Substitutions in a minibinder against bacterial dihydrofolate reductase

The target, bacterial dihydrofolate reductase: MISMICAIGKNREIGFNQKLLWNLPEDMRHFVKVTSGHTVIMGEKTYQSIGKPLPNRKNIVVTLDKNFTAIGCDVRYSLEEVLSEYKNSTEEIFVIGGGTIYRLALPMADKLYLTLVDDAPEADTFFPDYAEFNQIISEEAMDNGQYKFKFVELTR

The starting binder, 93 residues long: DKAKKFYKYLKKYVKEIAKKYDDLSEEERQKAKQEVYDELLEYLGDEEDALVLSLTFIGMVDNDAKNEELQDGFLNILALFLNGEGKEVVENQ

Structure prediction before any mutation:
Amino acid sequence: MISMICAIGKNREIGFNQKLLWNLPEDMRHFVKVTSGHTVIMGEKTYQSIGKPLPNRKNIVVTLDKNFTAIGCDVRYSLEEVLSEYKNSTEEIFVIGGGTIYRLALPMADKLYLTLVDDAPEADTFFPDYAEFNQIISEEAMDNGQYKFKFVELTR
Amino acid sequence: DKAKKFYKYLKKYVKEIAKKYDDLSEEERQKAKQEVYDELLEYLGDEEDALVLSLTFIGMVDNDAKNEELQDGFLNILALFLNGEGKEVVENQ
């Protein structure tokens, strides 16, 4: 089972100038809780931002750079090949970014864990159009005094 | 009281990193991120709590390391975790 997890703005904003748009500790806690004990799949830039493998997880980094190294991670060169390994698996795995990886993974994804932030900041990176994921499994509204946001779980 | 001492220690460490972060190489940035995680893990004894705080720190420095509102935001959350460290104790009981 292939899941994707991301925080997005009103217009699917996820980043600007290679920076995150929000620093939401509640979202970080949610991310850690949801992905703990699971395989996570990320692109090269996302790995470089995190700076280390996420503990208690199998970490897969997908890159086109044959010289890329990520000690403690499984470095792979084809996202489609990696996702095909999990397509019929009962194991739930998580695509955790960045924007290119989300866009390429969406056609094979079974479930989305979205943090819908009530904000529309300037962005140059966007989550792909997810209109086909129209079945709401779960929804939880949050307000941390600075931002209003929702944790939603969606399927096709 | 232990929590106050650790807070003051980590606050100083995080502020020092934040001042120079934009001038650090990628390798130096990765080392700083690992060091913050290691300090948090050593004190908290809980990998998941240490990871949440570490990701919050990463979000702050990668967004705008010199932004004092973001720095204070991280420090407030750190204080909440240090006051709420009983989550691990409750889970272990």

The site centres on a hydrophobic patch of target residues M28, F31, V32, I50, L54 and P55, bordered by the K19–N23 loop and the polar S36, N56 and R57. Binder helix 3 lies across it, flanked by helices 2 and 4. All structures and binding outcomes here are computed, not measured. Each trial alters the template, the best design so far.

1. What do E48L and M60V do to the starting binder? Predicted affinity is far lower. Binder E48 forms a salt bridge with target R57 and hydrogen bonds with target S36 and N56, none of which leucine can make. The variant cannot be placed reliably, and since binder M60 has no stable contact, losing the glutamate is the likelier cause.

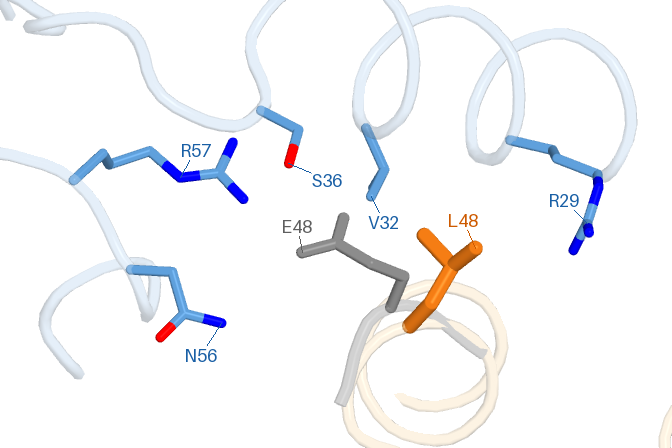
E48L is shown with the old side chain in gray, the new in orange, and target R29, V32, S36, N56 and R57 in blue. Here and below, any dashes link polar atoms that lie close in one sampled model; only those that persist from model to model count as bonds in the text.

2. How does the pair E26A and L55F fare? Predicted binding is essentially unchanged, and the template stays. Phenylalanine keeps the leucine's contacts with target M28 and F31 and adds target V32, I50 and L54. Alanine gives up a marginal contact, and binder E48 loses its bond to target S36. Wider packing brings no net gain here.

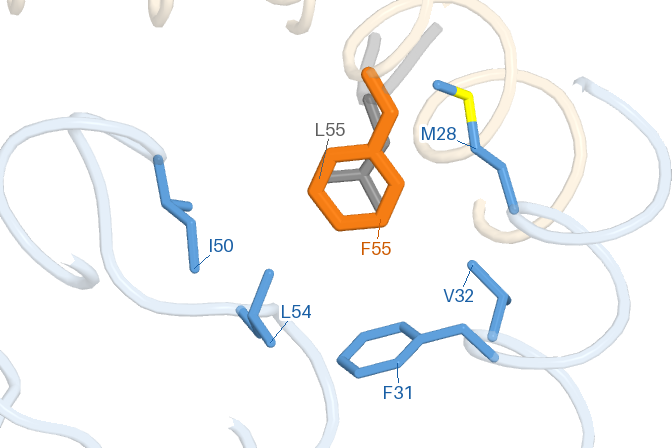
L55F is shown with target M28, F31, V32, I50 and L54.

3. What follows from T56N with D62P? The modelled interface deteriorates sharply, leaving no trustworthy pose. In the template, T56 grazes target N23 and M28, while D62 hydrogen-bonds to target S49. Proline may distort helix 3, though this pair does not separate the two effects.

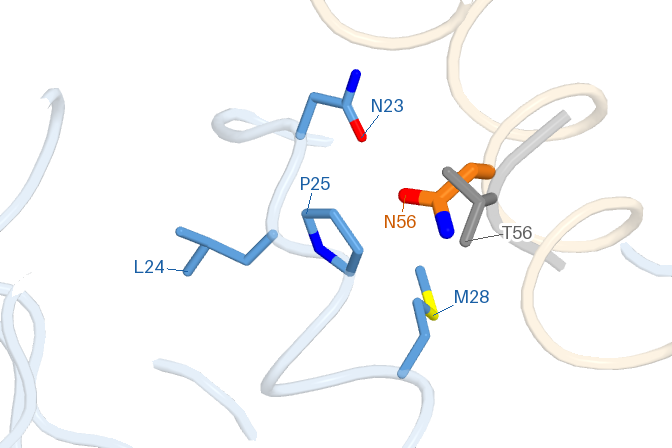
T56N appears beside target N23, L24, P25 and M28.

4. What does E47L do alone? Its predicted effect is strongly negative, and the binder's placement becomes uncertain. Leucine cannot replace the glutamate's hydrogen bond to target N56, which suggests that this edge of the site needs a polar partner.

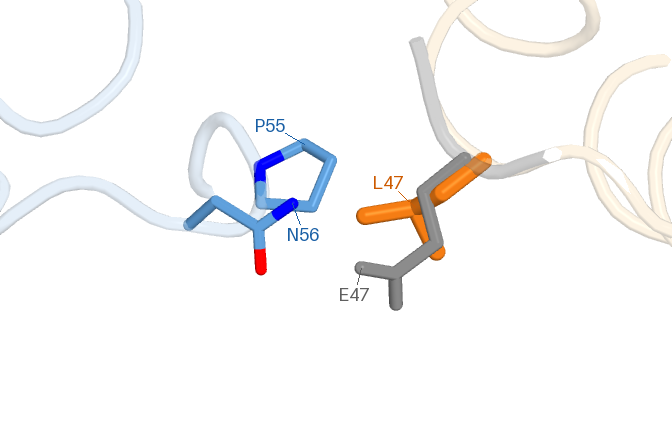
E47L appears beside target P55 and N56.

5. How do K33L and E48I affect the complex? The modelled interaction gets much weaker, with no dependable pose. Binder K33 can no longer hydrogen-bond to the backbone of target Q48 and S49, nor position 48 to target S36 and N56, and the salt bridge to target R57 goes too. Either substitution could be responsible.

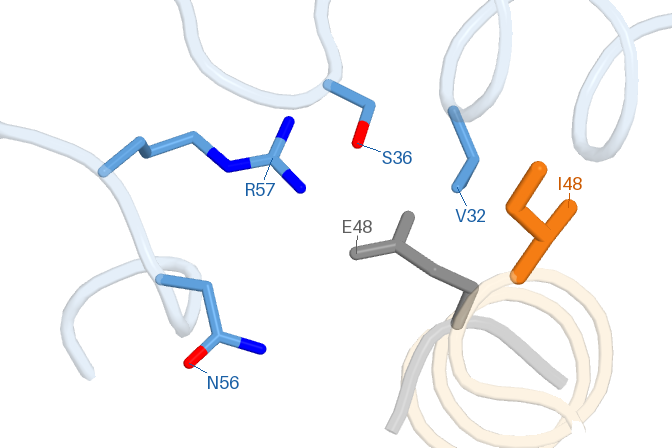
E48I is drawn with target V32, S36, N56 and R57.

6. What is the effect of D62S? Predicted affinity holds about level, so the template is retained. Serine only skims target K19 and S49, giving up the aspartate's hydrogen bond to S49, and binder E48 loses its bond to target S36. Neither bond seems essential, which points to proline itself as the problem in trial 3.

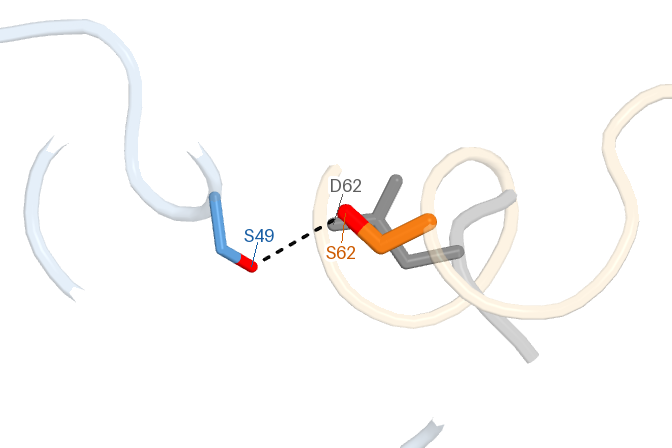
D62S is drawn with target S49.

7. What happens when Q34R accompanies T56N? The modelled interface improves, and both enter the template. Binder N56 rests against target P25 and M28, where threonine made only glancing contacts, and R34 lies against target K52 as glutamine did. Other contacts shift: binder E47, D62 and L70 gain packing, while V52 leaves target M28 and N63 loses a bond to target K19. Neither substitution can be credited alone, but asparagine is evidently tolerated.

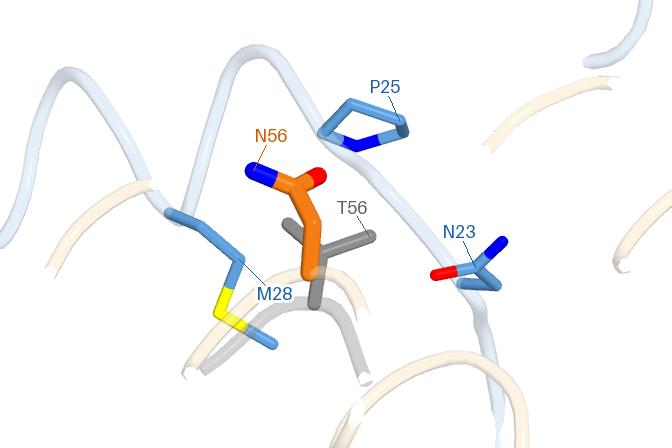
T56N is shown with target N23, P25 and M28.

8. How does S54M change things? It is predicted to boost binding and is carried forward. Serine has no lasting target contact, whereas methionine reaches target K52. Its longer, flexible side chain probably suits the hydrocarbon stem of that lysine.

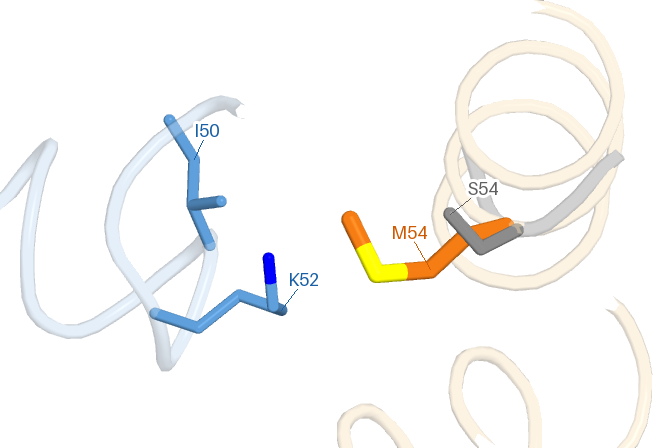
S54M appears beside target I50 and K52.

9. What comes of L55R with F81V? The pair is predicted to diminish binding greatly, and no reliable pose emerges. Binder L55 sits on target M28 and F31, while F81 only brushes target R29 in this template. Putting a charge against the hydrophobic patch is the more plausible cause.

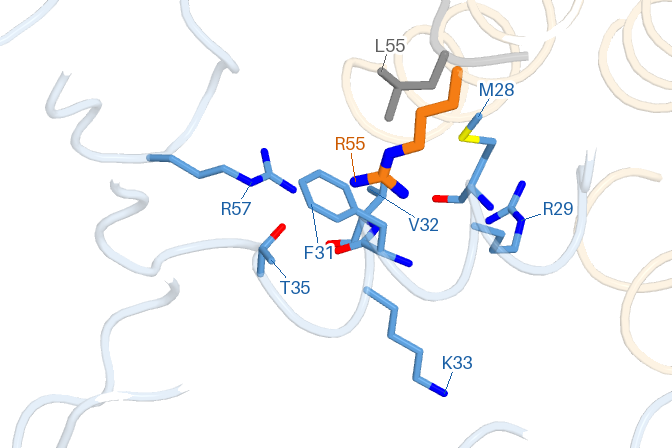
The L55R variant is laid onto the earlier design's pose, with target residues including M28, F31, V32 and R57.

10. Where do L51E and N56G lead? Predicted affinity is much lower. Binder E51 loses the leucine's contact with target L54 and pairs with target R57, while binder E48 loses its links to target R57 and S36. Glycine gives up the packing on target P25 and M28. The two glutamates may compete for one arginine, and new salt bridges from binder E48 and D49 to target R29 do not compensate.

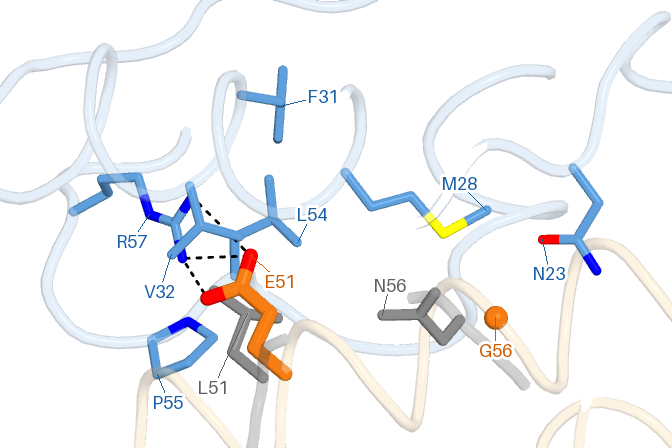
L51E and N56G are shown with target residues including N23, M28, V32, L54 and R57.

11. What do E16K and E26L bring? The predicted effect is positive, and both join the template. Binder L26 settles against target Q48, which the glutamate hardly reached. Position 16 makes no stable contact before or after. The new packing may help, but so might the change in overall charge.

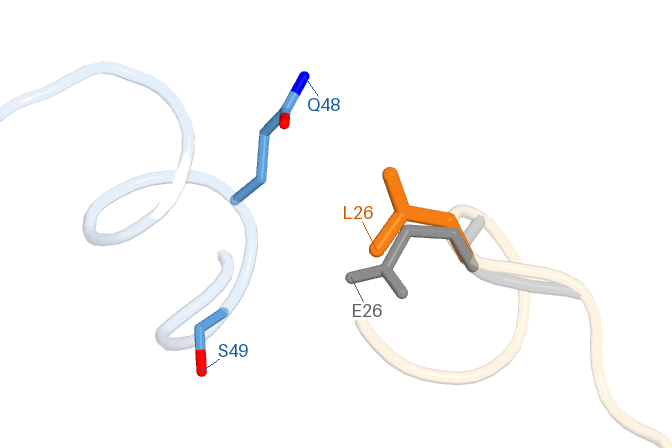
E26L is drawn with target Q48 and S49.

12. How does the design respond to G59F and G73A? The modelled interaction gets stronger, making this the new template. Binder F59 packs against target L20, W22, N23 and M28, apparently filling space that glycine left open, while A73 just grazes target N23. Binder D62 and N63 lose their bonds to target L20, but D49, I58 and D62 gain contacts with target R29, I50 and S49, respectively. The ring is the likelier contributor, although alanine may also steady helix 4.

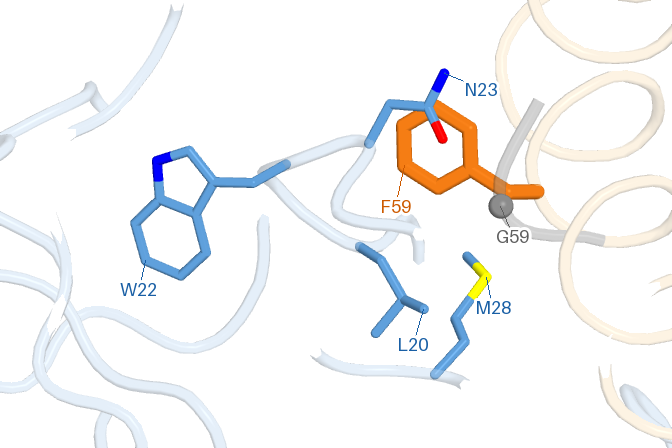
G59F is shown with target L20, W22, N23 and M28.

13. What results from G86Y with V90D? The predicted effect is roughly neutral, and neither is kept. Binder Y86 gains packing on target R29 as position 90 loses it, so the changes may offset each other.

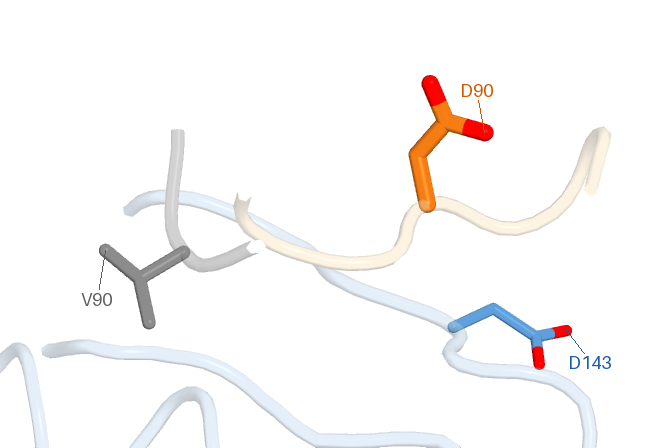
V90D is shown with target D143, with the old binder laid onto the new pose.

14. What does F59Y do? Predicted affinity scarcely moves, and the template keeps phenylalanine. Tyrosine covers the same four target residues and adds a hydrogen bond to the backbone of target N23. That bond may only repay the cost of taking the hydroxyl out of water.

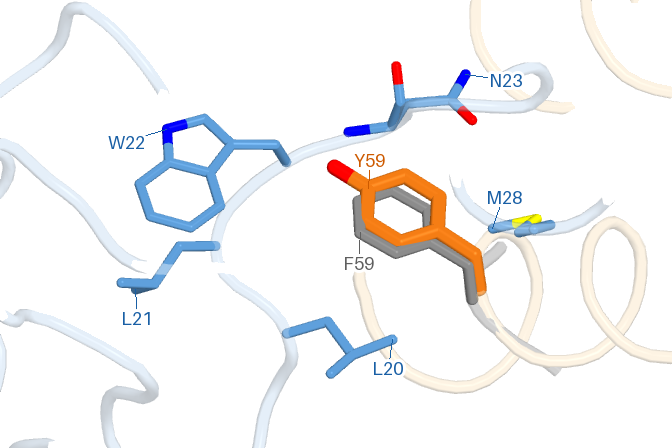
F59Y appears with target L20, L21, W22, N23 and M28.

15. How do E48L and F81T fare together? The modelled interface deteriorates severely. Binder L48 touches target V32 and K33 but makes none of the glutamate's polar bonds, and T81 loses the ring's contact with target R29. Binder E47 and L55 also lose packing. Trials 1 and 5 suggest that E48 matters most, though it is never changed alone.

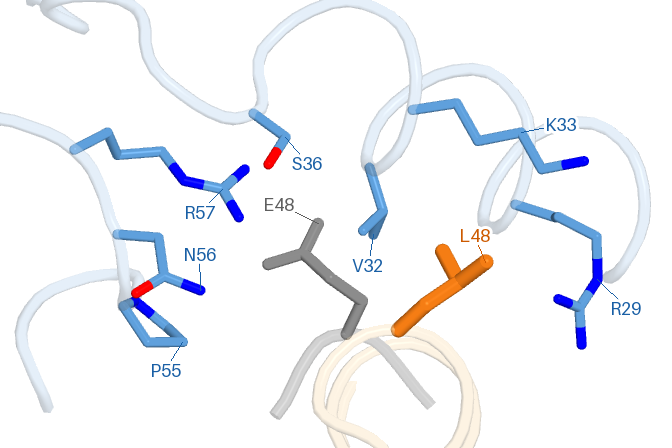
E48L is drawn with target residues including V32, K33, S36, N56 and R57.

16. What is the outcome of L51Y with N92F? The modelled interaction becomes far weaker. Binder Y51 leaves target V32 to lie along target K52–P55, bonding to the K52 backbone, while F92 loosens the contact with target M142. Binder Y37, M54 and D62 each lose a contact, so the bulky tyrosine may be displacing its neighbours, though N92F could also contribute.

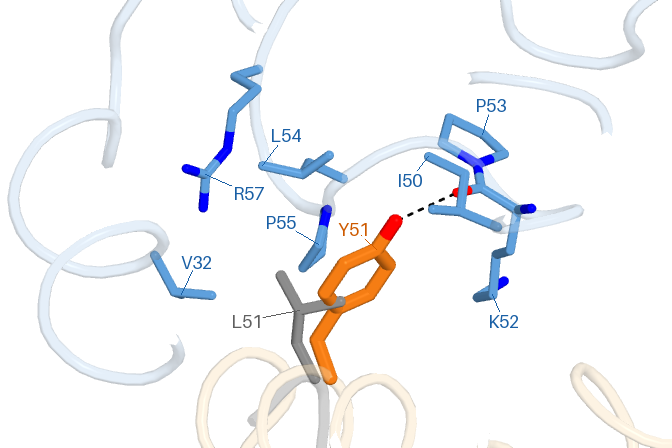
L51Y is shown with target residues including V32, K52, P53, L54 and P55.

The best design comes from trial 12 and has far higher predicted affinity than the start. It carries E16K, E26L, Q34R, S54M, T56N, G59F and G73A.

Its sequence is: DKAKKFYKYLKKYVKKIAKKYDDLSLEERQKAKREVYDELLEYLGDEEDALVLMLNFIFMVDNDAKNEELQDAFLNILALFLNGEGKEVVENQ

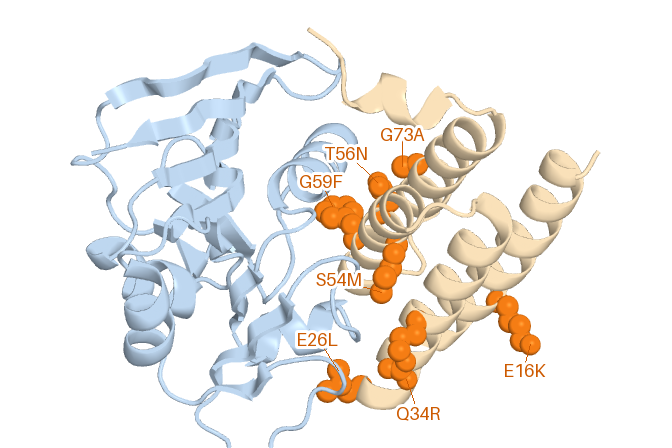
The final complex shows the target in pale blue and the binder in pale orange, with side chains that differ from the start as orange spheres.

Against this target, the predictions favor a helix 3 with a hydrophobic face and an acidic end. On the binder, that means leucine at 51, leucine or phenylalanine at 55, methionine at 54 to reach target I50 and K52, and an aromatic ring at 59 against target L20, W22, N23 and M28. Glutamates at 47 and 48 meet target N56, with E48 also pairing with target R57. Binder L26, R34 and N56 fit around this core, though each arrives as part of a pair, and position 62 accepts aspartate or serine.

The predictions argue against hydrophobic replacements at 47 or 48, charges at 51 or 55, a bulky ring at 51 and proline at 62. Of these, only E47L is tested alone. Shrinking binder F81 or N56 also calls for caution. Extra contacts do not guarantee higher predicted affinity, especially when they come at the cost of existing ones.